Shaping a Helical Minibinder Against a Leucine-Rich Repeat Protein

A phenylalanine is the only aromatic residue at the site considered here, on a leucine-rich repeat domain-containing protein from Emiliania huxleyi. It sits in a loop, among leucines, polar residues and a short strand. All structures and changes in binding described here are computed predictions, and none has been checked by experiment.

Target sequence: MERWEGGEEEEEEGEEEGEEEEGPAYPIDEGGHALVPNGVIALEGGAFYECSTLTSITLPDSLTAIGDEAFNGCDYLTAVTLPDSLASISERAFGGCSALTSLTLPDSLTSGGGCRL

Starting binder, 68 residues: SQKEKDKFEAEILMGIIEVLKNFKKNGNVKIAKEQLEKLKELLEKYDDKDFNYLYSIIDNHIKKIESQ

Predicted starting complex, target first:
Amino acid sequence: MERWEGGEEEEEEGEEEGEEEEGPAYPIDEGGHALVPNGVIALEGGAFYECSTLTSITLPDSLTAIGDEAFNGCDYLTAVTLPDSLASISERAFGGCSALTSLTLPDSLTSGGGCRL
Amino acid sequence: SQKEKDKFEAEILMGIIEVLKNFKKNGNVKIAKEQLEKLKELLEKYDDKDFNYLYSIIDNHIKKIESQ
């Protein structure tokens, strides 16, 4: 009869805190594209702060707010299509986006419009 | 001040978005163009090179809605 020796001391290190390694809130691929997942309601402040590799982004239909400095310093970002649901853009959200020439809404009204009441 | 500049920039961006939303709803080229030109006038009074990208965005939209 042998006692189980559970050798795994669970260590709940609160890792949310430690390093302020600033990276993008969402991954930027090799082509400089980022995809913000469906269901995200707001980009947090500084989501892509000084992400000089970012050239394009896809924002979900659910997004209503862009936080302070969310794209600040994205020097190579050239175009953004903002969702129809967007209600606020905070300060310096596109500050330093010197290459940005196109900021527009989606042409399509209805990626789900047939279900609307 | 820098705070006022940041607020002005955000207001212009939201103004552009509002014009585009209204244009999607009603298709009124004349009103949309007038509103975009007014925003561009406000930028000219501020005269800050940090806002040059806003000119490009506004001009692109004026051309786009005129082609409709």

The binder's helix 1 runs from the target's R92, past I89 and the phenylalanine, F94, to L105 and D84. Helix 3 follows the target from F94 and L100 along the strand that ends at T104. Each mutant is built from, and compared with, the running best, initially the starting binder.

The I17W mutant is a poorer predicted binder. The binder's I17, in helix 1, rests against the target's L82. Tryptophan keeps that contact and reaches the target's P83 and L105, but the binder's L20 loses L105 and its H61 loses T104. The bulky ring probably gains its contacts at its neighbors' expense.

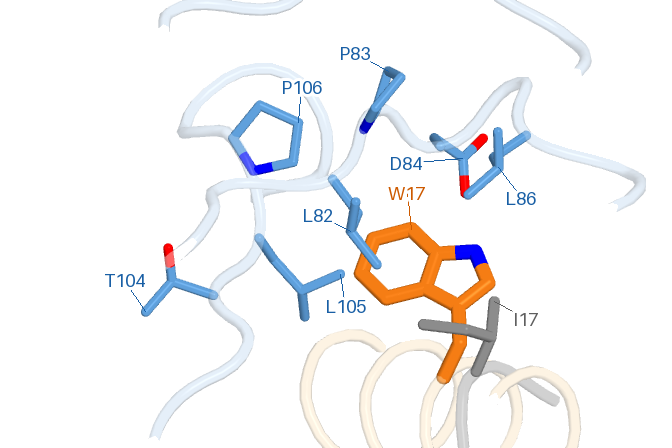
I17W beside the target's L82, P83 and L105, with the old side chain gray, the new one orange and target residues blue. In every panel, a dashed line is a polar contact in that particular model; some don't hold up in repeat predictions, and the text doesn't count them.

With L13V, predicted binding is essentially unchanged. Valine, like leucine at this helix 1 position, meets the target's I89 and F94, while the binder's I17 picks up I89 and its L20 picks up T104. This hydrophobic patch seems to tolerate a shorter side chain. L13 stays.

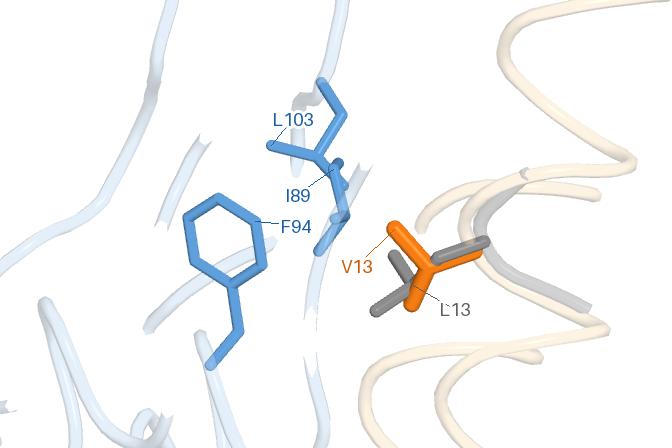
L13V with the target's I89, F94 and L103.

Predicted affinity rises with A10I+K64R+Q68R. In helix 1, alanine only grazes the target, whereas isoleucine sits against its S90 and E91, plausibly filling spare room. In helix 3, K64 skims the target's T104 and R64 lies against its L117. The terminal R68 brushes the target's R116. Elsewhere, binder L20 and F23 gain T104 and L117, while binder M14 and H61 lose A87 and T104. No single substitution can be credited, and all three enter the running best.

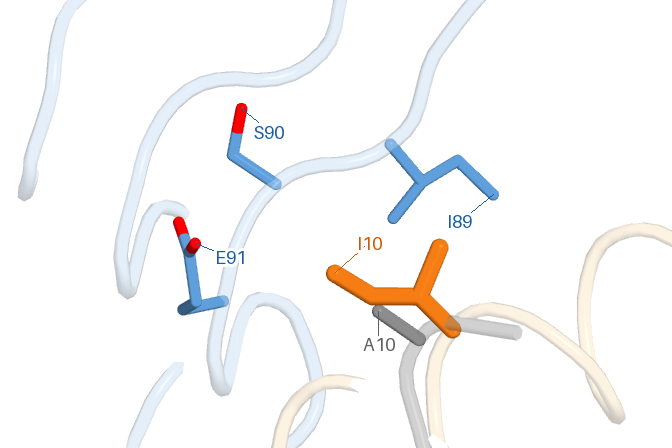
A10I with the target's I89, S90 and E91.

H61N is expected to enhance affinity. Both histidine and asparagine hydrogen-bond from helix 3 to the backbone of the target's L103. Binder I17 gains I89, and binder R64 settles against T104, although binder F23 loses L117. The smaller amide may let the helix sit more comfortably along the strand. N61 is carried forward.

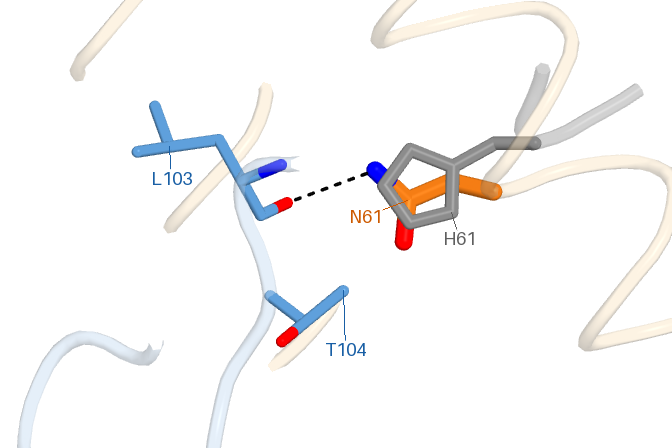
H61N beside the target's L103 and T104.

For K25E+S56E+R64K, predicted affinity is lower. Binder position 25, in helix 1, has no lasting target contact with either residue, and glutamate at 56, in helix 3, meets the target's T101 as serine does. K64 has only a glancing contact with the target's T104. That loss, or the added negative charge near an acidic target, could be responsible, but the effects cannot be separated.

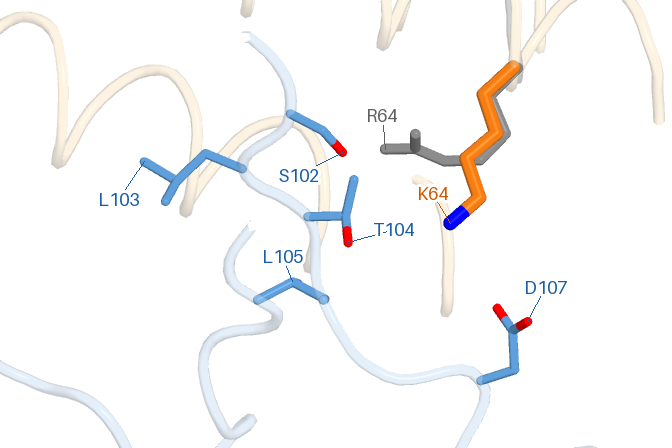
R64K with the target's T104, D107 and neighboring residues.

K33I+S56P+R64K leaves predicted binding about where it was. Binder position 33, in helix 2, stays clear of the target, and proline at 56 keeps the contact with target T101, although proline generally strains helices. Here K64 trades the target's T104 for a salt bridge with its D107, so lysine need not always carry a net cost. The running best is retained.

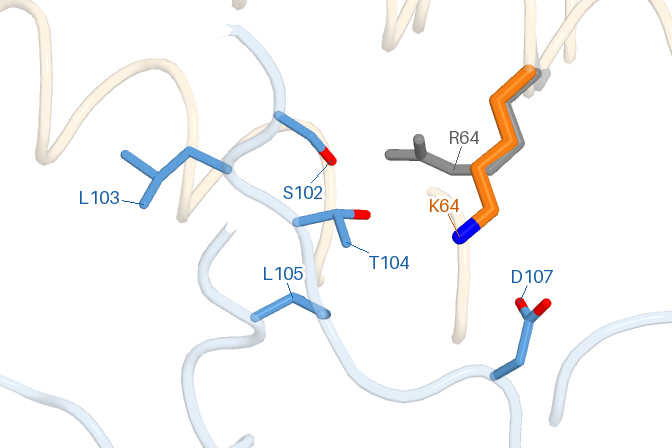
R64K with target residues S102 to L105 and D107.

Predicted affinity falls sharply with K24Y. From helix 1, K24 forms a salt bridge with the target's D84 and a hydrogen bond to the backbone of its P106. The mutant cannot be placed reliably on the target, so its contacts are unknown. Tyrosine lacks lysine's charge and flexibility, which suggests that these polar links anchor this end of the helix.

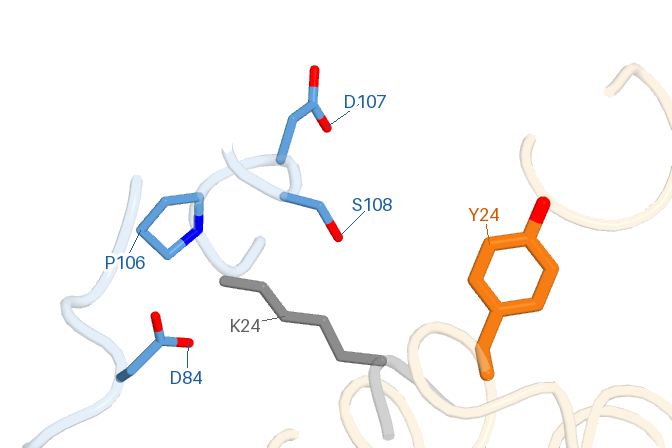
K24Y laid onto the earlier design's pose, near the target's D84 and P106.

I57L gives a poorer predicted binder. The binder's I57, in helix 3, nestles against the target's L100, T101 and L103. Leucine keeps these partners and adds S102, so lost contacts do not explain the result. Isoleucine's branching near the backbone may simply fit better.

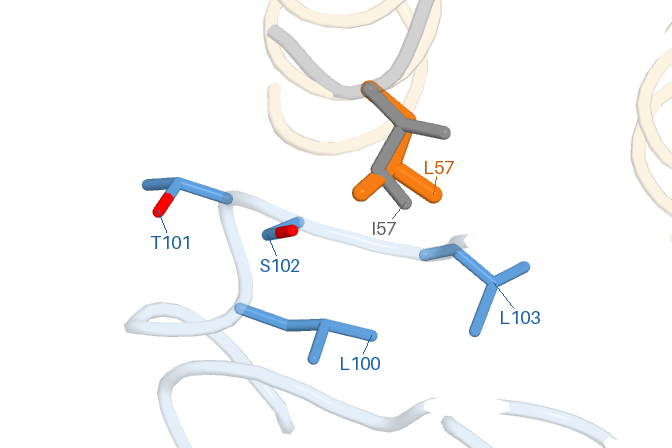
I57L with target residues L100 to L103.

Predicted binding is improved by R68Q, which restores the binder's original terminal residue. Neither side chain holds a contact with the target, so the interface offers no explanation. The result does suggest that the earlier triple mutant owed its gain to position 10, position 64 or both. Q68 joins the running best.

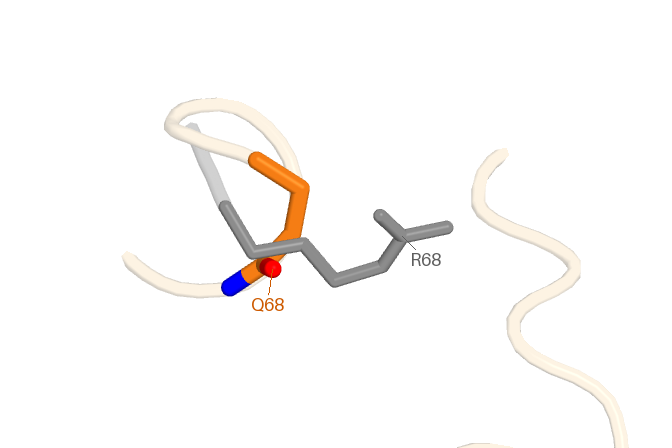
R68Q, with no target residue close enough to be drawn.

Q2E makes little difference to predicted affinity. At the start of helix 1, glutamine only brushes the target's R92, and glutamate makes no lasting contact. An opposite charge nearby evidently does not guarantee a salt bridge. Q2 is kept.

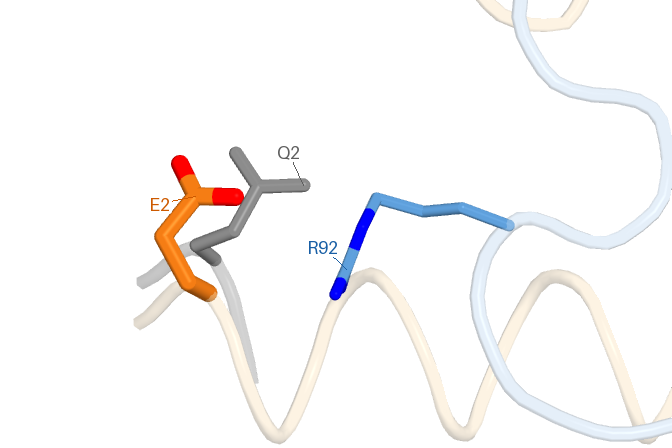
Q2E near the target's R92.

With I17V, predicted affinity is about the same. Isoleucine lies against the target's L82 and I89, whereas valine only skims these and L105, and binder M14 regains the target's A87. Together with I17W, this suggests that the position accepts a small loss of bulk more readily than a large gain. I17 remains.

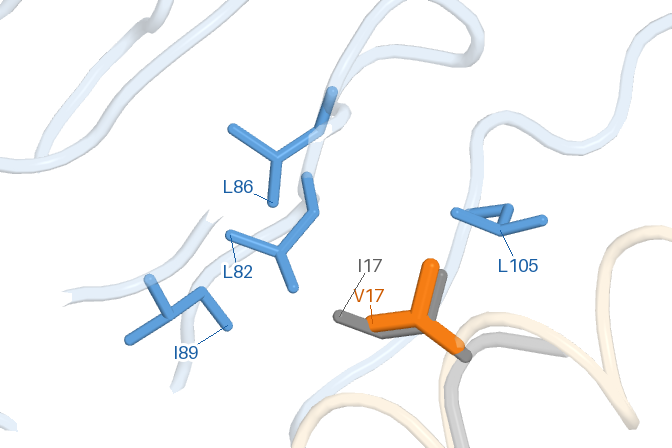
I17V among the target's L82, L86, I89 and L105.

Y53F is expected to reduce affinity. Either ring, projecting from helix 3, lies against the target's F94 and L100. The substitution removes only the hydroxyl, which therefore seems to contribute something, although the contacts do not show what.

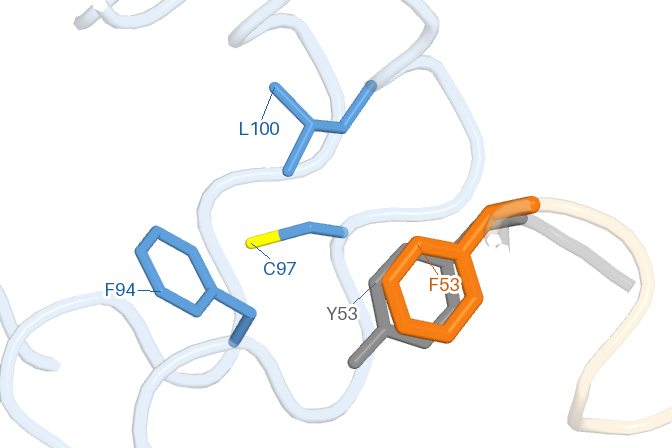
Y53F with the target's F94, C97 and L100.

N61Y is a much poorer predicted binder. Asparagine's hydrogen bond to the backbone of the target's L103 disappears, and tyrosine makes only slight contact there. Binder I57 gains the target's S102 without making up the difference. Histidine and asparagine both reach that backbone, whereas tyrosine's hydroxyl probably lies too far out on its rigid ring.

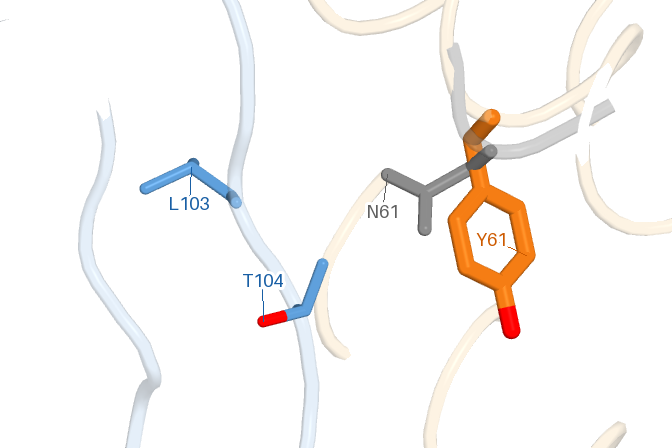
N61Y beside the target's L103 and T104.

Predicted binding is greatly reduced by I57V. Valine still meets the target's T101 and L103 but loses L100, and the binder's distant D6 loses its packing against the target's R92. Leucine has isoleucine's size and valine its branching, yet neither replaces it, so the position appears to need both features.

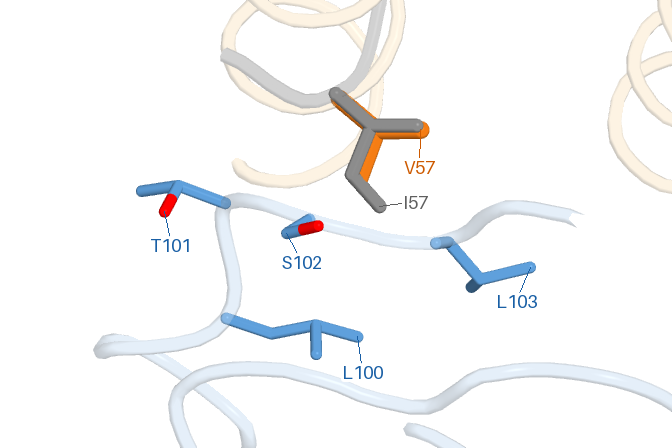
I57V with the target's L100, T101, S102 and L103.

With I10W, predicted affinity is far lower. Tryptophan keeps the target's E91, loses S90 and hydrogen-bonds to the backbone of I89, while binder R64 gains a salt bridge with D107. However, the binder's D6, L13 and M14 lose the target's E91, I89 and S88, respectively. The large ring probably props helix 1 away from the loop.

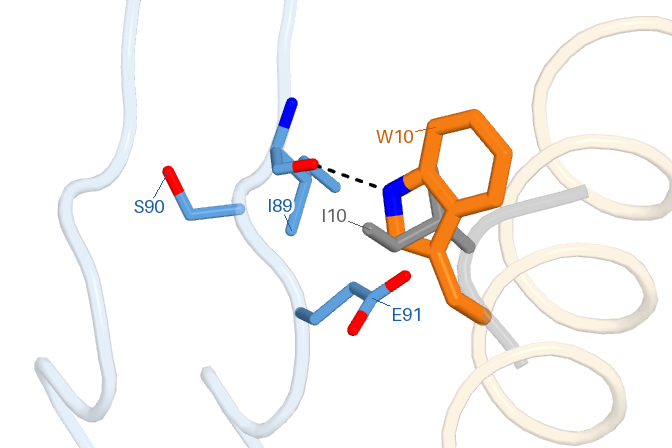
I10W with the target's I89, S90 and E91.

Predicted affinity falls with K21E. From helix 1, lysine hydrogen-bonds to the backbone of the target's D84 and L86 and lies against its L105. Glutamate keeps only L105, though binder N60 gains packing with target T101. A carboxylate cannot donate hydrogen bonds to backbone carbonyls, and D84 may also repel it.

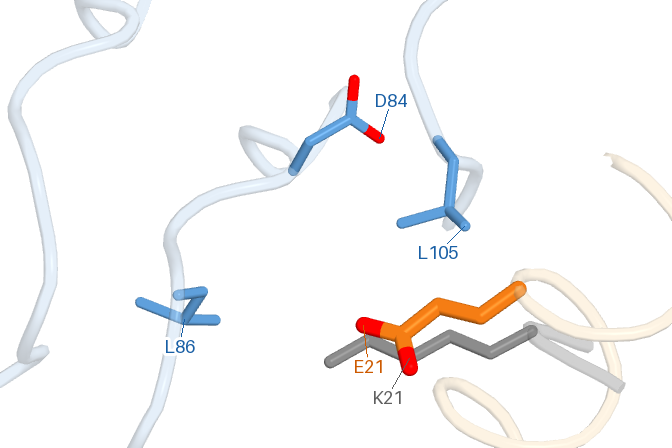
K21E with the target's D84, L86 and L105.

For R64Q, predicted binding is reduced. Arginine rests against the target's T104, which glutamine only grazes. The shorter, neutral side chain probably covers the strand less well and forgoes any attraction to the target's nearby D107.

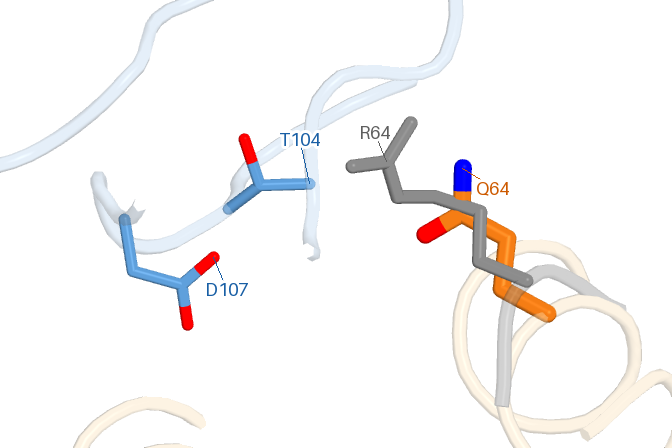
R64Q with the target's T104 and D107.

The best design overall carries A10I+H61N+K64R. It is a far better predicted binder than the starting design, and its interface is modelled with confidence.

Final binder: SQKEKDKFEIEILMGIIEVLKNFKKNGNVKIAKEQLEKLKELLEKYDDKDFNYLYSIIDNNIKRIESQ

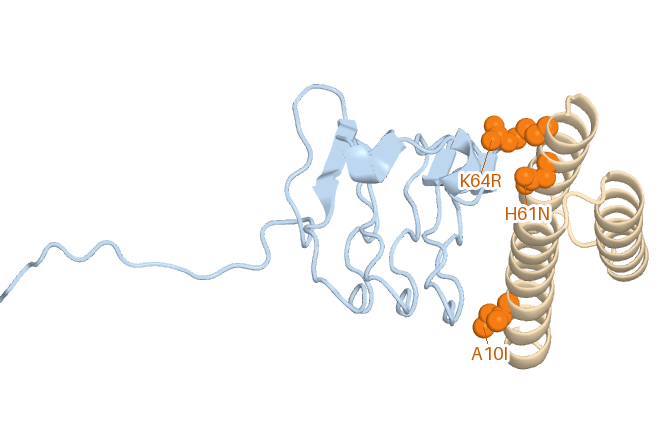
The final complex, with the target pale blue, the binder pale orange and side chains that differ from the start as orange spheres.

Along helix 1, the predictions favor moderately sized aliphatic residues: isoleucine at 10 against the target's S90 and E91, leucine at 13 against I89 and F94, and isoleucine at 17 against L82 and I89. Valine is tolerated at 13 or 17. They favor lysines at 21 and 24, which engage the target's D84 and nearby backbone. Binder D6, M14, L20 and N60 also contact the target but remain untested.

Along helix 3, they favor tyrosine at 53 against the target's F94 and L100, isoleucine at 57 against L100, T101 and L103, a compact hydrogen-bonding asparagine at 61 for the L103 backbone, and a long, basic residue at 64 near T104. They argue against large rings at binder positions 10, 17, 24 and 61, an acid at 21, glutamine at 64, arginine at 68, and even the conservative replacements tried at 53 and 57.